Mutating a minibinder against a clostridial FeS cluster biogenesis domain-containing protein

The target was an FeS cluster biogenesis domain-containing protein from Clostridia.

Target sequence: MKVIASREAIEYLKDYLKDKEKNAVRFQLCEVCCGTAEMEMVYDRQKDDDECYELEGIKFVASKDFSFLVGNVYIEKTEHGVDIKKNYNY

Starting binder: HNRSAFTEEYLVEILRILIKMVEKEVPGSKELIKEAKKVIDIVENVEDKYYSKDEKQAMLMKAILLLVRALNAQ

Folding the sequences together gives this model.
């Protein structure tokens, strides 16, 4: 699991998460709606069985069983927060 | 909270990598590997009228998670 983020996305996440109890960014399997498997990004606490990738003090986490599937993730700043994009060049 | 869909091509590639890793590292994995290879064959060669895209993706995800769990038990 590796995370790449624009400078703007990093600064947004640092500011947003600094006072949060759920101060990690979790990648997880979305509950399948409409039959397509999706990765979603949520805010959560780091758990004991997580793999963690740290980028400039921001913790990105996924369960041990899911982290292999996460692969490379790009995070971009949007008008309303941040968005994720999967990188399929493994 | 954003989402990114897994493509079929990505899932097939991941499953092929996992098959190679499990073959090398997990003793007694012959039947697990055989079933995973069947899933790839179905996804690549069987028409959507017999297995929908959603069914194919569910089969790929199940196979991937089984192989990952086998590796993590080592």
């Amino acid at each position: 699991m590796k995370v790449i983020a624009s400078r703007e996305a990093i600064e947004y996440l640092k500011d947003y998460l600094k006072d949060k109890e759920k101060n990690a960014v979790r990648f997880q399997l979305c509950e399948v709606c409409c039959g397509t498997a999706e990765m979603e990004m949520v805010y959560d606490r780091q758990k004991d069985d997580d793999e963690c990738y740290e980028l400039e003090g921001i913790k990105f986490v996924a369960s041990k069983d899911f982290s292999f599937l996460v692969g490379n993730v790009y995070i971009e700043k949007t008008e309303h927060g941040v968005d994720i994009k999967k990188n399929y060049n493994y | 909270h954003n989402r990114s869909a897994f493509t079929e091509e990505y899932l097939v590639e991941i499953l092929r990598i996992l098959i190679k890793m499990v073959e090398k590292e997990v003793p007694g994995s012959k039947e697990l590997i055989k079933e995973a290879k069947k899933v790839i064959d179905i996804v690549e060669n069987v028409e959507d009228k017999y297995y929908s895209k959603d069914e194919k993706q569910a089969m790929l995800m199940k196979a991937i998670l089984l192989l990952v769990r086998a590796l993590n038990a080592q």

Every structure and binding outcome here comes from computation, with nothing measured in the lab.

The first step was His1→Tyr + Tyr10→Asp. The binder's His1 had no stable contact, while Tyr10 lay against target Lys86 and Tyr88 and hydrogen-bonded to Lys86 and the Leu69 backbone. The pair was predicted to diminish binding severely, and the starting binder remained the parent sequence. No reliable complex emerged. Losing the well-connected tyrosine is the likelier cause, though the two mutations were not separated.

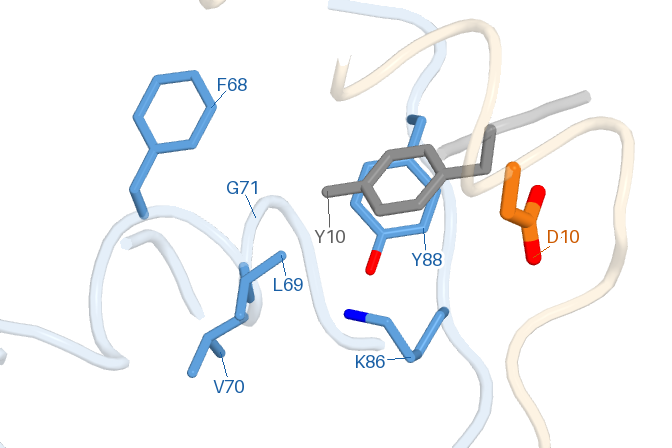
Tyr10→Asp near target Leu69, Lys86 and Tyr88, with the old side chain in gray, the new one in orange and target residues in blue. Only one of the repeated predictions is pictured each time, with dashes for its possible hydrogen bonds; the text goes by what most predictions agree on, which may be fewer bonds.

Next came Ser4→Val, in the binder's short strand, where serine paired its backbone with target Met39 and touched Ile84. This was predicted to boost binding and became the parent sequence. Valine kept those contacts and added packing against Met39 and Lys86. Its branched, nonpolar side chain favors strands and probably covered this greasy patch better.

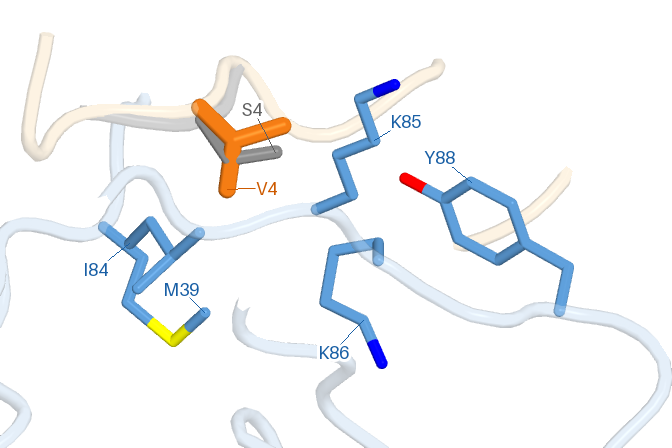
Ser4→Val beside target Met39, Ile84 and Lys86.

Met61→Phe + Ile64→Leu altered the binder's third helix. Met61 rested on target Leu29, Ala37 and Leu69, and Ile64 only grazed Leu69. Predicted binding diminished, so both were dropped. The new residues touched the same partners, leaving no clear explanation. A rigid ring may fit less well than flexible methionine, but the leucine could also be responsible.

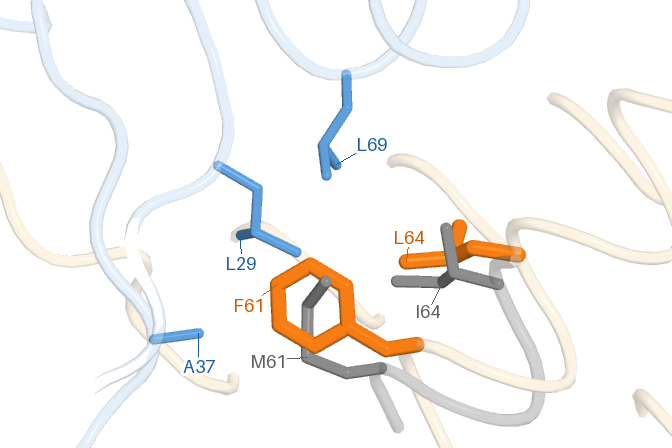
Met61→Phe + Ile64→Leu with target Leu29, Ala37 and Leu69.

Phe6→Leu changed the loop after the binder's strand. Phe6 made a backbone hydrogen bond with target Ala37 and nestled among Ala37, Glu38, Met39, Phe66, Leu69 and Lys86. Binding was predicted to stay about level, and the parent sequence was kept. Leucine lost Leu69 and Lys86 but held the rest, while binder Ile64 picked up Leu69. An aromatic ring seemed dispensable here.

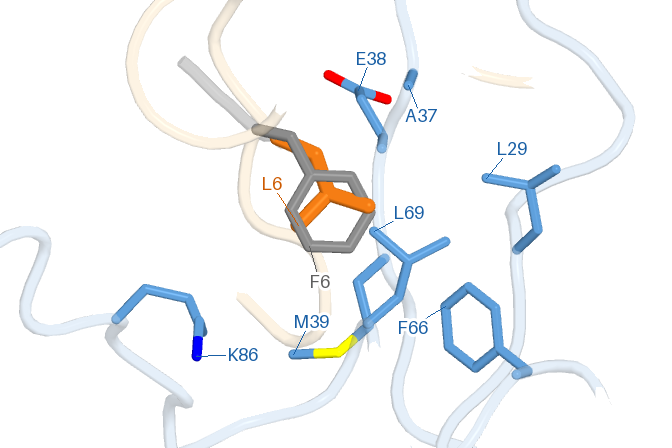
Phe6→Leu among target Ala37, Met39, Phe66 and Leu69.

In the binder's first helix, Leu18→Ser replaced a residue that leaned on target Phe68. The prediction hardly moved, and the mutation was not retained. Serine scarcely reached Phe68, but binder Val68 now met that ring, perhaps making up the difference.

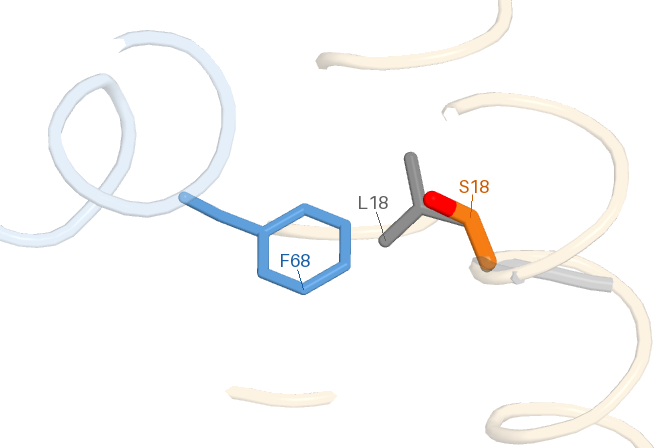
Leu18→Ser next to target Phe68.

Phe6→Tyr added a hydroxyl to the binder ring that sat between target Met39, Phe66 and Leu69. It was predicted to diminish binding and was discarded. Tyr6 lost Phe66 and hydrogen-bonded to the Leu69 backbone, while binder Tyr10 lost its own bond there and both Tyr10 and Ile14 came off Leu69. The hydroxyl apparently competed with a neighbor for the same partner.

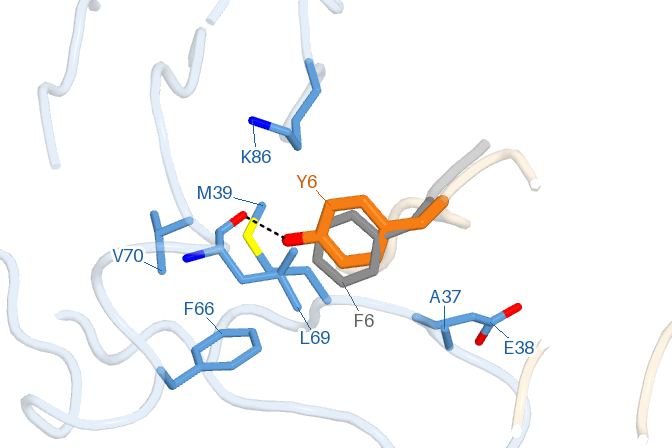
Phe6→Tyr with target Met39, Phe66 and Leu69.

The following step, Met61→Ser, shortened the binder side chain spanning target Leu29, Ala37 and Leu69. Diminished binding was predicted, and methionine stayed. Serine only brushed Ala37, and binder Phe6 lost its backbone bond and packing with that residue. A small polar group probably left this hydrophobic site underfilled.

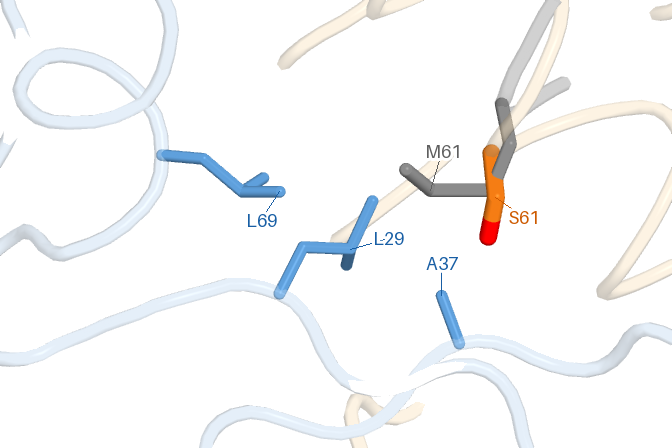
Met61→Ser facing target Leu29, Ala37 and Leu69.

Asp54→Ile swapped a binder residue that lay against target Gly35. With predicted binding essentially unchanged, the parent sequence stood. Isoleucine touched the same glycine and nothing more, suggesting that this loop offered it little to bury against.

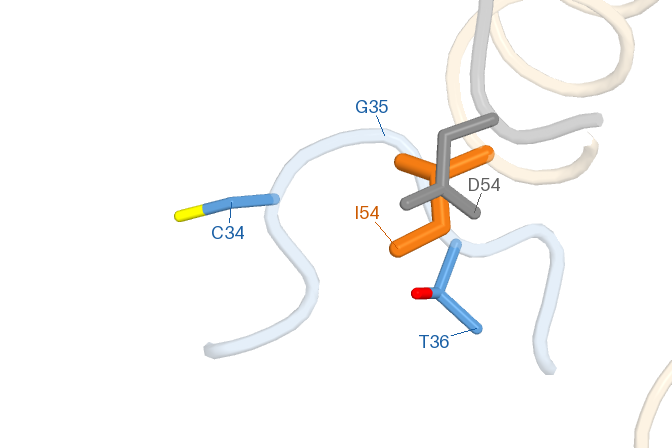
Asp54→Ile by target Cys34, Gly35 and Thr36.

Gln57→Phe came next, at a binder position that in this model only skimmed target Gly35, Thr36 and Ala37. It made no appreciable difference to predicted binding and was set aside. The ring settled on Gly35 alone, so its bulk seemed to buy little new surface.

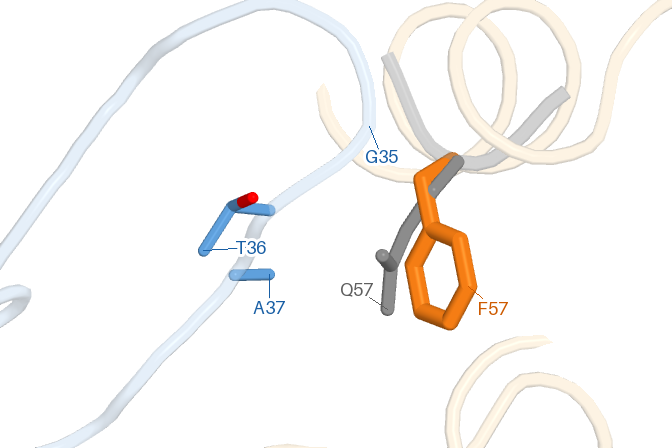
Gln57→Phe alongside target Gly35, Thr36 and Ala37.

Tyr10→Arg replaced the binder ring that touched target Leu69, Lys86 and Tyr88 and hydrogen-bonded to the Leu69 backbone. This step was predicted to diminish binding, so tyrosine remained. Arginine bonded to the backbones of Leu69, Val70, Asn87 and Tyr88 and to the Asn89 side chain, but gave up packing on Leu69 and Lys86. Exposed hydrogen bonds compete with water, and these probably could not repay the loss of the ring.

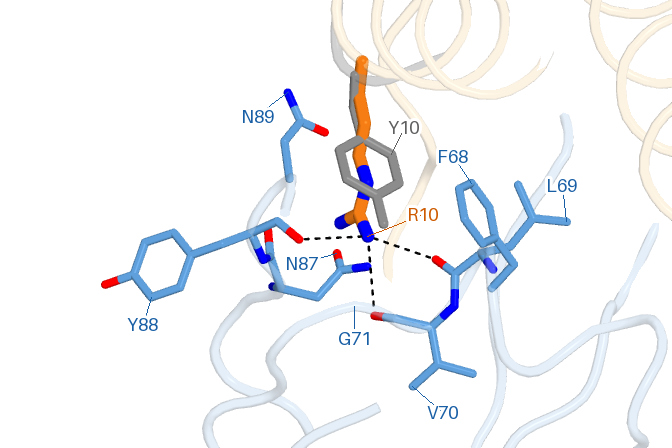
Tyr10→Arg near target Leu69, Val70, Asn87, Tyr88 and Asn89.

Glu47→Asp trimmed a binder loop residue with no lasting target contact. Binding was predicted to be much the same, and the mutation was left behind. Aspartate kept the charge and likewise stayed clear of the interface.

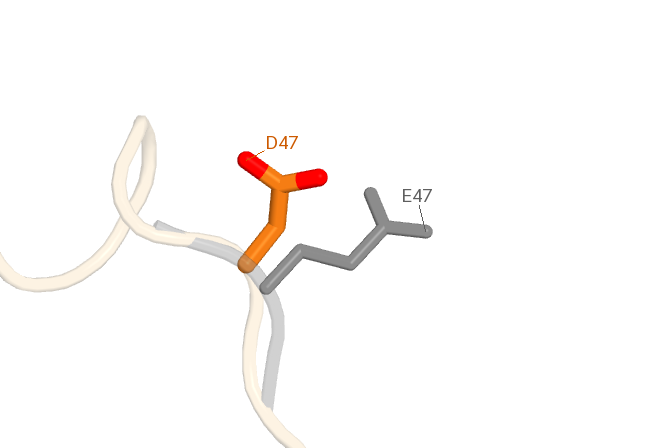
Glu47→Asp, with no target residue near enough to show.

Ile14→Lys put a charge in the binder's first helix, where isoleucine pressed on target Phe68 and Leu69. The result was a predicted boost in binding and a new parent sequence. Lysine preserved both contacts and added a hydrogen bond to the Phe68 backbone. Its long carbon chain likely served as the hydrophobic surface while its amine reached a carbonyl.

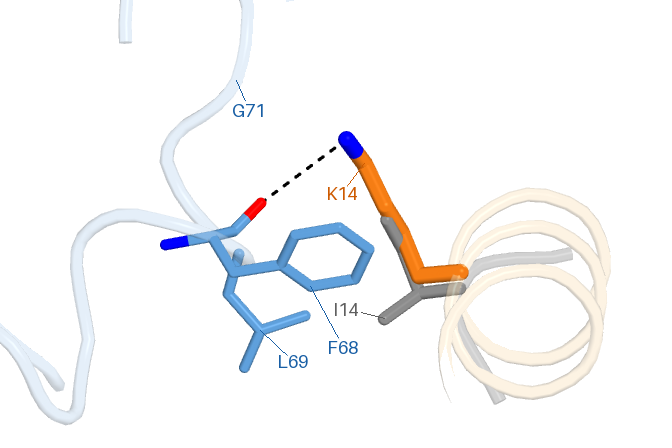
Ile14→Lys against target Phe68 and Leu69.

Phe6→Arg + Leu18→Phe followed. The binder's Phe6 was surrounded by target Ala37, Met39, Phe66, Leu69 and Lys86, and Leu18 touched Phe68. Together they were predicted to diminish binding drastically, and neither was kept. The complex could not be modelled with confidence. A charge in the largely nonpolar pocket at position 6 is a plausible cause, although the larger residue at 18 may have contributed.

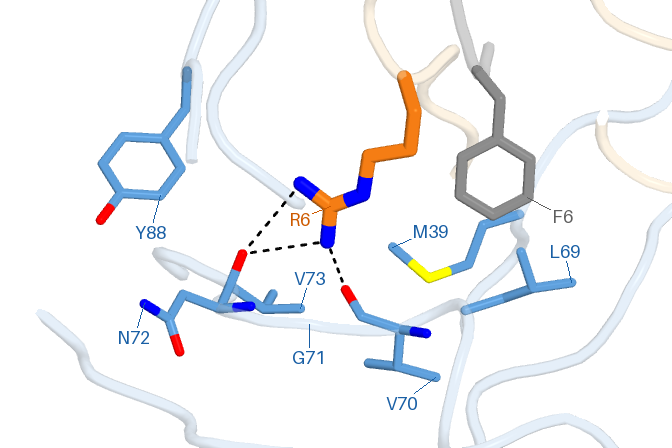
Phe6→Arg with target Met39, Leu69, Val70 and Tyr88.

Met61→Lys returned to the binder residue covering target Leu29, Ala37 and Leu69. Predicted binding was diminished, and the parent sequence carried on. Lysine reached Leu29 and Ala37 but lost Leu69. Unlike at position 14, its amine found no hydrogen-bond partner on the target, so it probably brought an uncompensated charge into a greasy site.

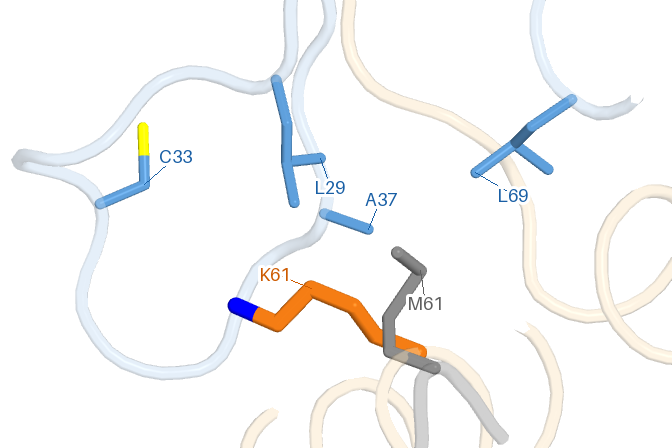
Met61→Lys near target Leu29, Ala37 and Leu69.

Leu18→Gln + Asp54→Asn changed a binder residue resting on target Phe68 and another in faint contact with Gly35. The combination was predicted to diminish binding and was not adopted. Gln18 still met Phe68, while Asn54 had no stable contact. These small shifts do not explain the result, especially as both positions had tolerated other replacements.

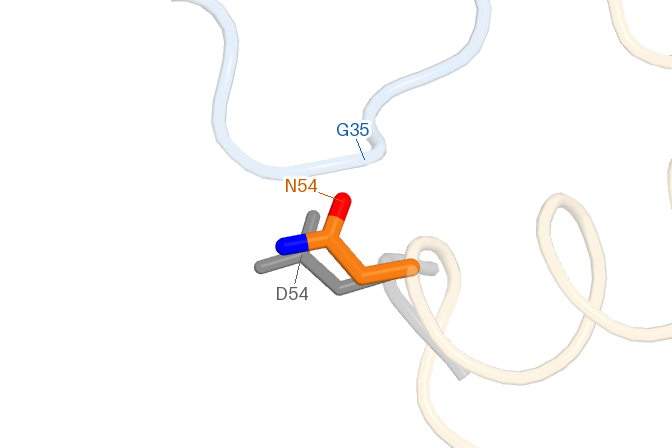
Asp54→Asn close to target Gly35.

Arg3→Lys altered the binder's strand, where arginine lay over target Cys30 and Glu40 and formed a salt bridge with the latter. The predicted effect on binding was negligible, and arginine stayed. Lysine retained the packing without the salt bridge, which suggests that this ion pair was not critical.

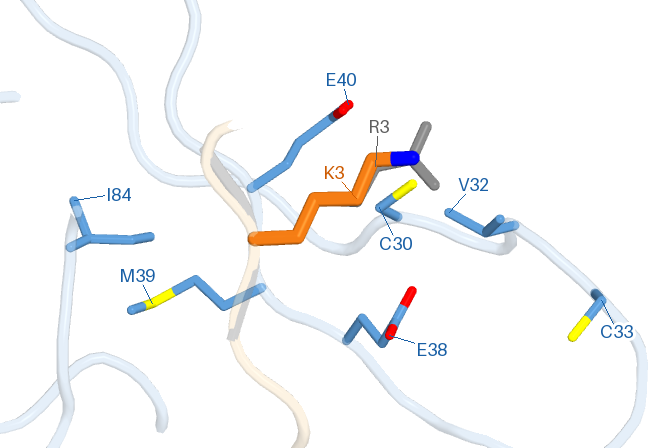
Arg3→Lys with target Cys30, Glu38 and Glu40.

Phe6→Leu + Gln57→Leu changed the binder on either side of target Ala37. Phe6 occupied its pocket by Met39, Phe66 and Leu69, and Gln57 now touched Thr36 and hydrogen-bonded to the Ala37 backbone. This pair was predicted to boost binding, and both mutations entered the parent sequence. Leu57 traded the hydrogen bond for packing across Val32, Gly35, Thr36 and Ala37. Leu6 kept its backbone bond but released Leu69, which binder Leu11 now touched. Since Phe6→Leu alone had been neutral in an earlier parent, Leu57 may have supplied the gain, fitting the surface better than phenylalanine had. It was never tried alone, however.

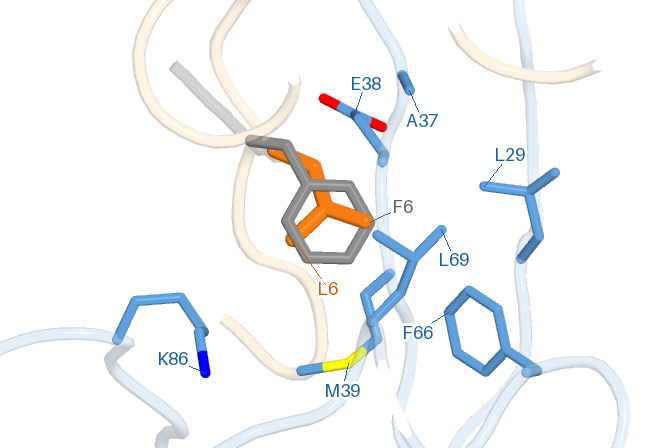
Phe6→Leu beside target Ala37, Met39, Phe66 and Lys86.

Glu35→Tyr lay in the binder's second helix, where glutamate made no regular contact with the target. Predicted binding held roughly steady, and the mutation was passed over. Tyrosine made no stable contact either, presumably because it was too far away.

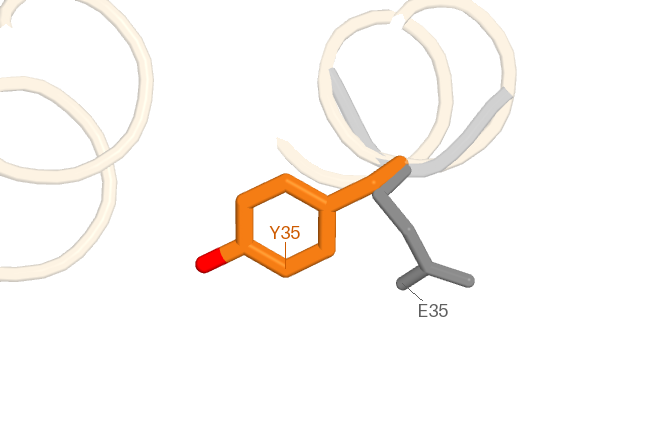
Glu35→Tyr, with no target residue within drawing range.

Asp54→Ser shortened a binder residue that by now touched target Cys34 and hydrogen-bonded to the backbones of Cys34 and Gly35. Little change in binding was predicted, so the parent sequence was retained. Serine kept only the Gly35 bond, implying that the Cys34 contacts added little.

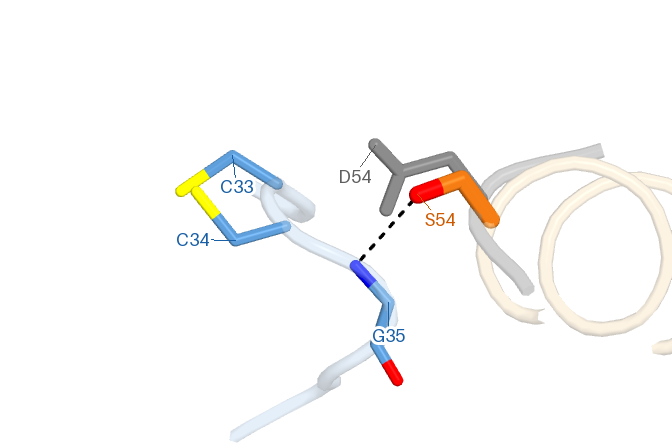
Asp54→Ser near target Cys33, Cys34 and Gly35.

The best design overall carried Ser4→Val + Phe6→Leu + Ile14→Lys + Gln57→Leu. It had a confidently modelled interface and was predicted to bind far better than the starting binder.

Final binder: HNRVALTEEYLVEKLRILIKMVEKEVPGSKELIKEAKKVIDIVENVEDKYYSKDEKLAMLMKAILLLVRALNAQ

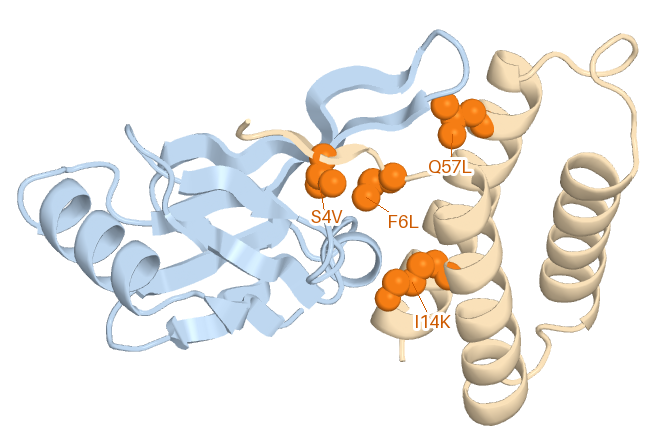
The final complex, with the target in pale blue, the binder in pale orange and the side chains that differ from the start as orange spheres.

For this target, the predictions favor a short binder strand and loop whose backbone pairs with target Met41, Met39 and Ala37, with helices covering the hydrophobic surface next door. Binder position 4 did best with valine against target Met39 and Ile84. Position 6 suited a purely nonpolar leucine or phenylalanine, and position 61 preferred methionine over target Leu29 and Leu69. Leucine at 57, alongside Leu6, extended the packing to target Val32.

Around target Phe68 and Leu69, the predictions favor binder side chains that combine packing with a polar tip: tyrosine at 10 and lysine at 14, although the lysine's hydrogen bond was absent from the final model. Binder positions 3, 18 and 54 each accepted a single replacement, and changes at 35 and 47, away from the interface, made little difference. The changes they argue against are a hydroxyl or probably a charge at 6, a small polar or charged residue at 61, and trading the ring at 10 for a charged side chain, even one that makes more hydrogen bonds.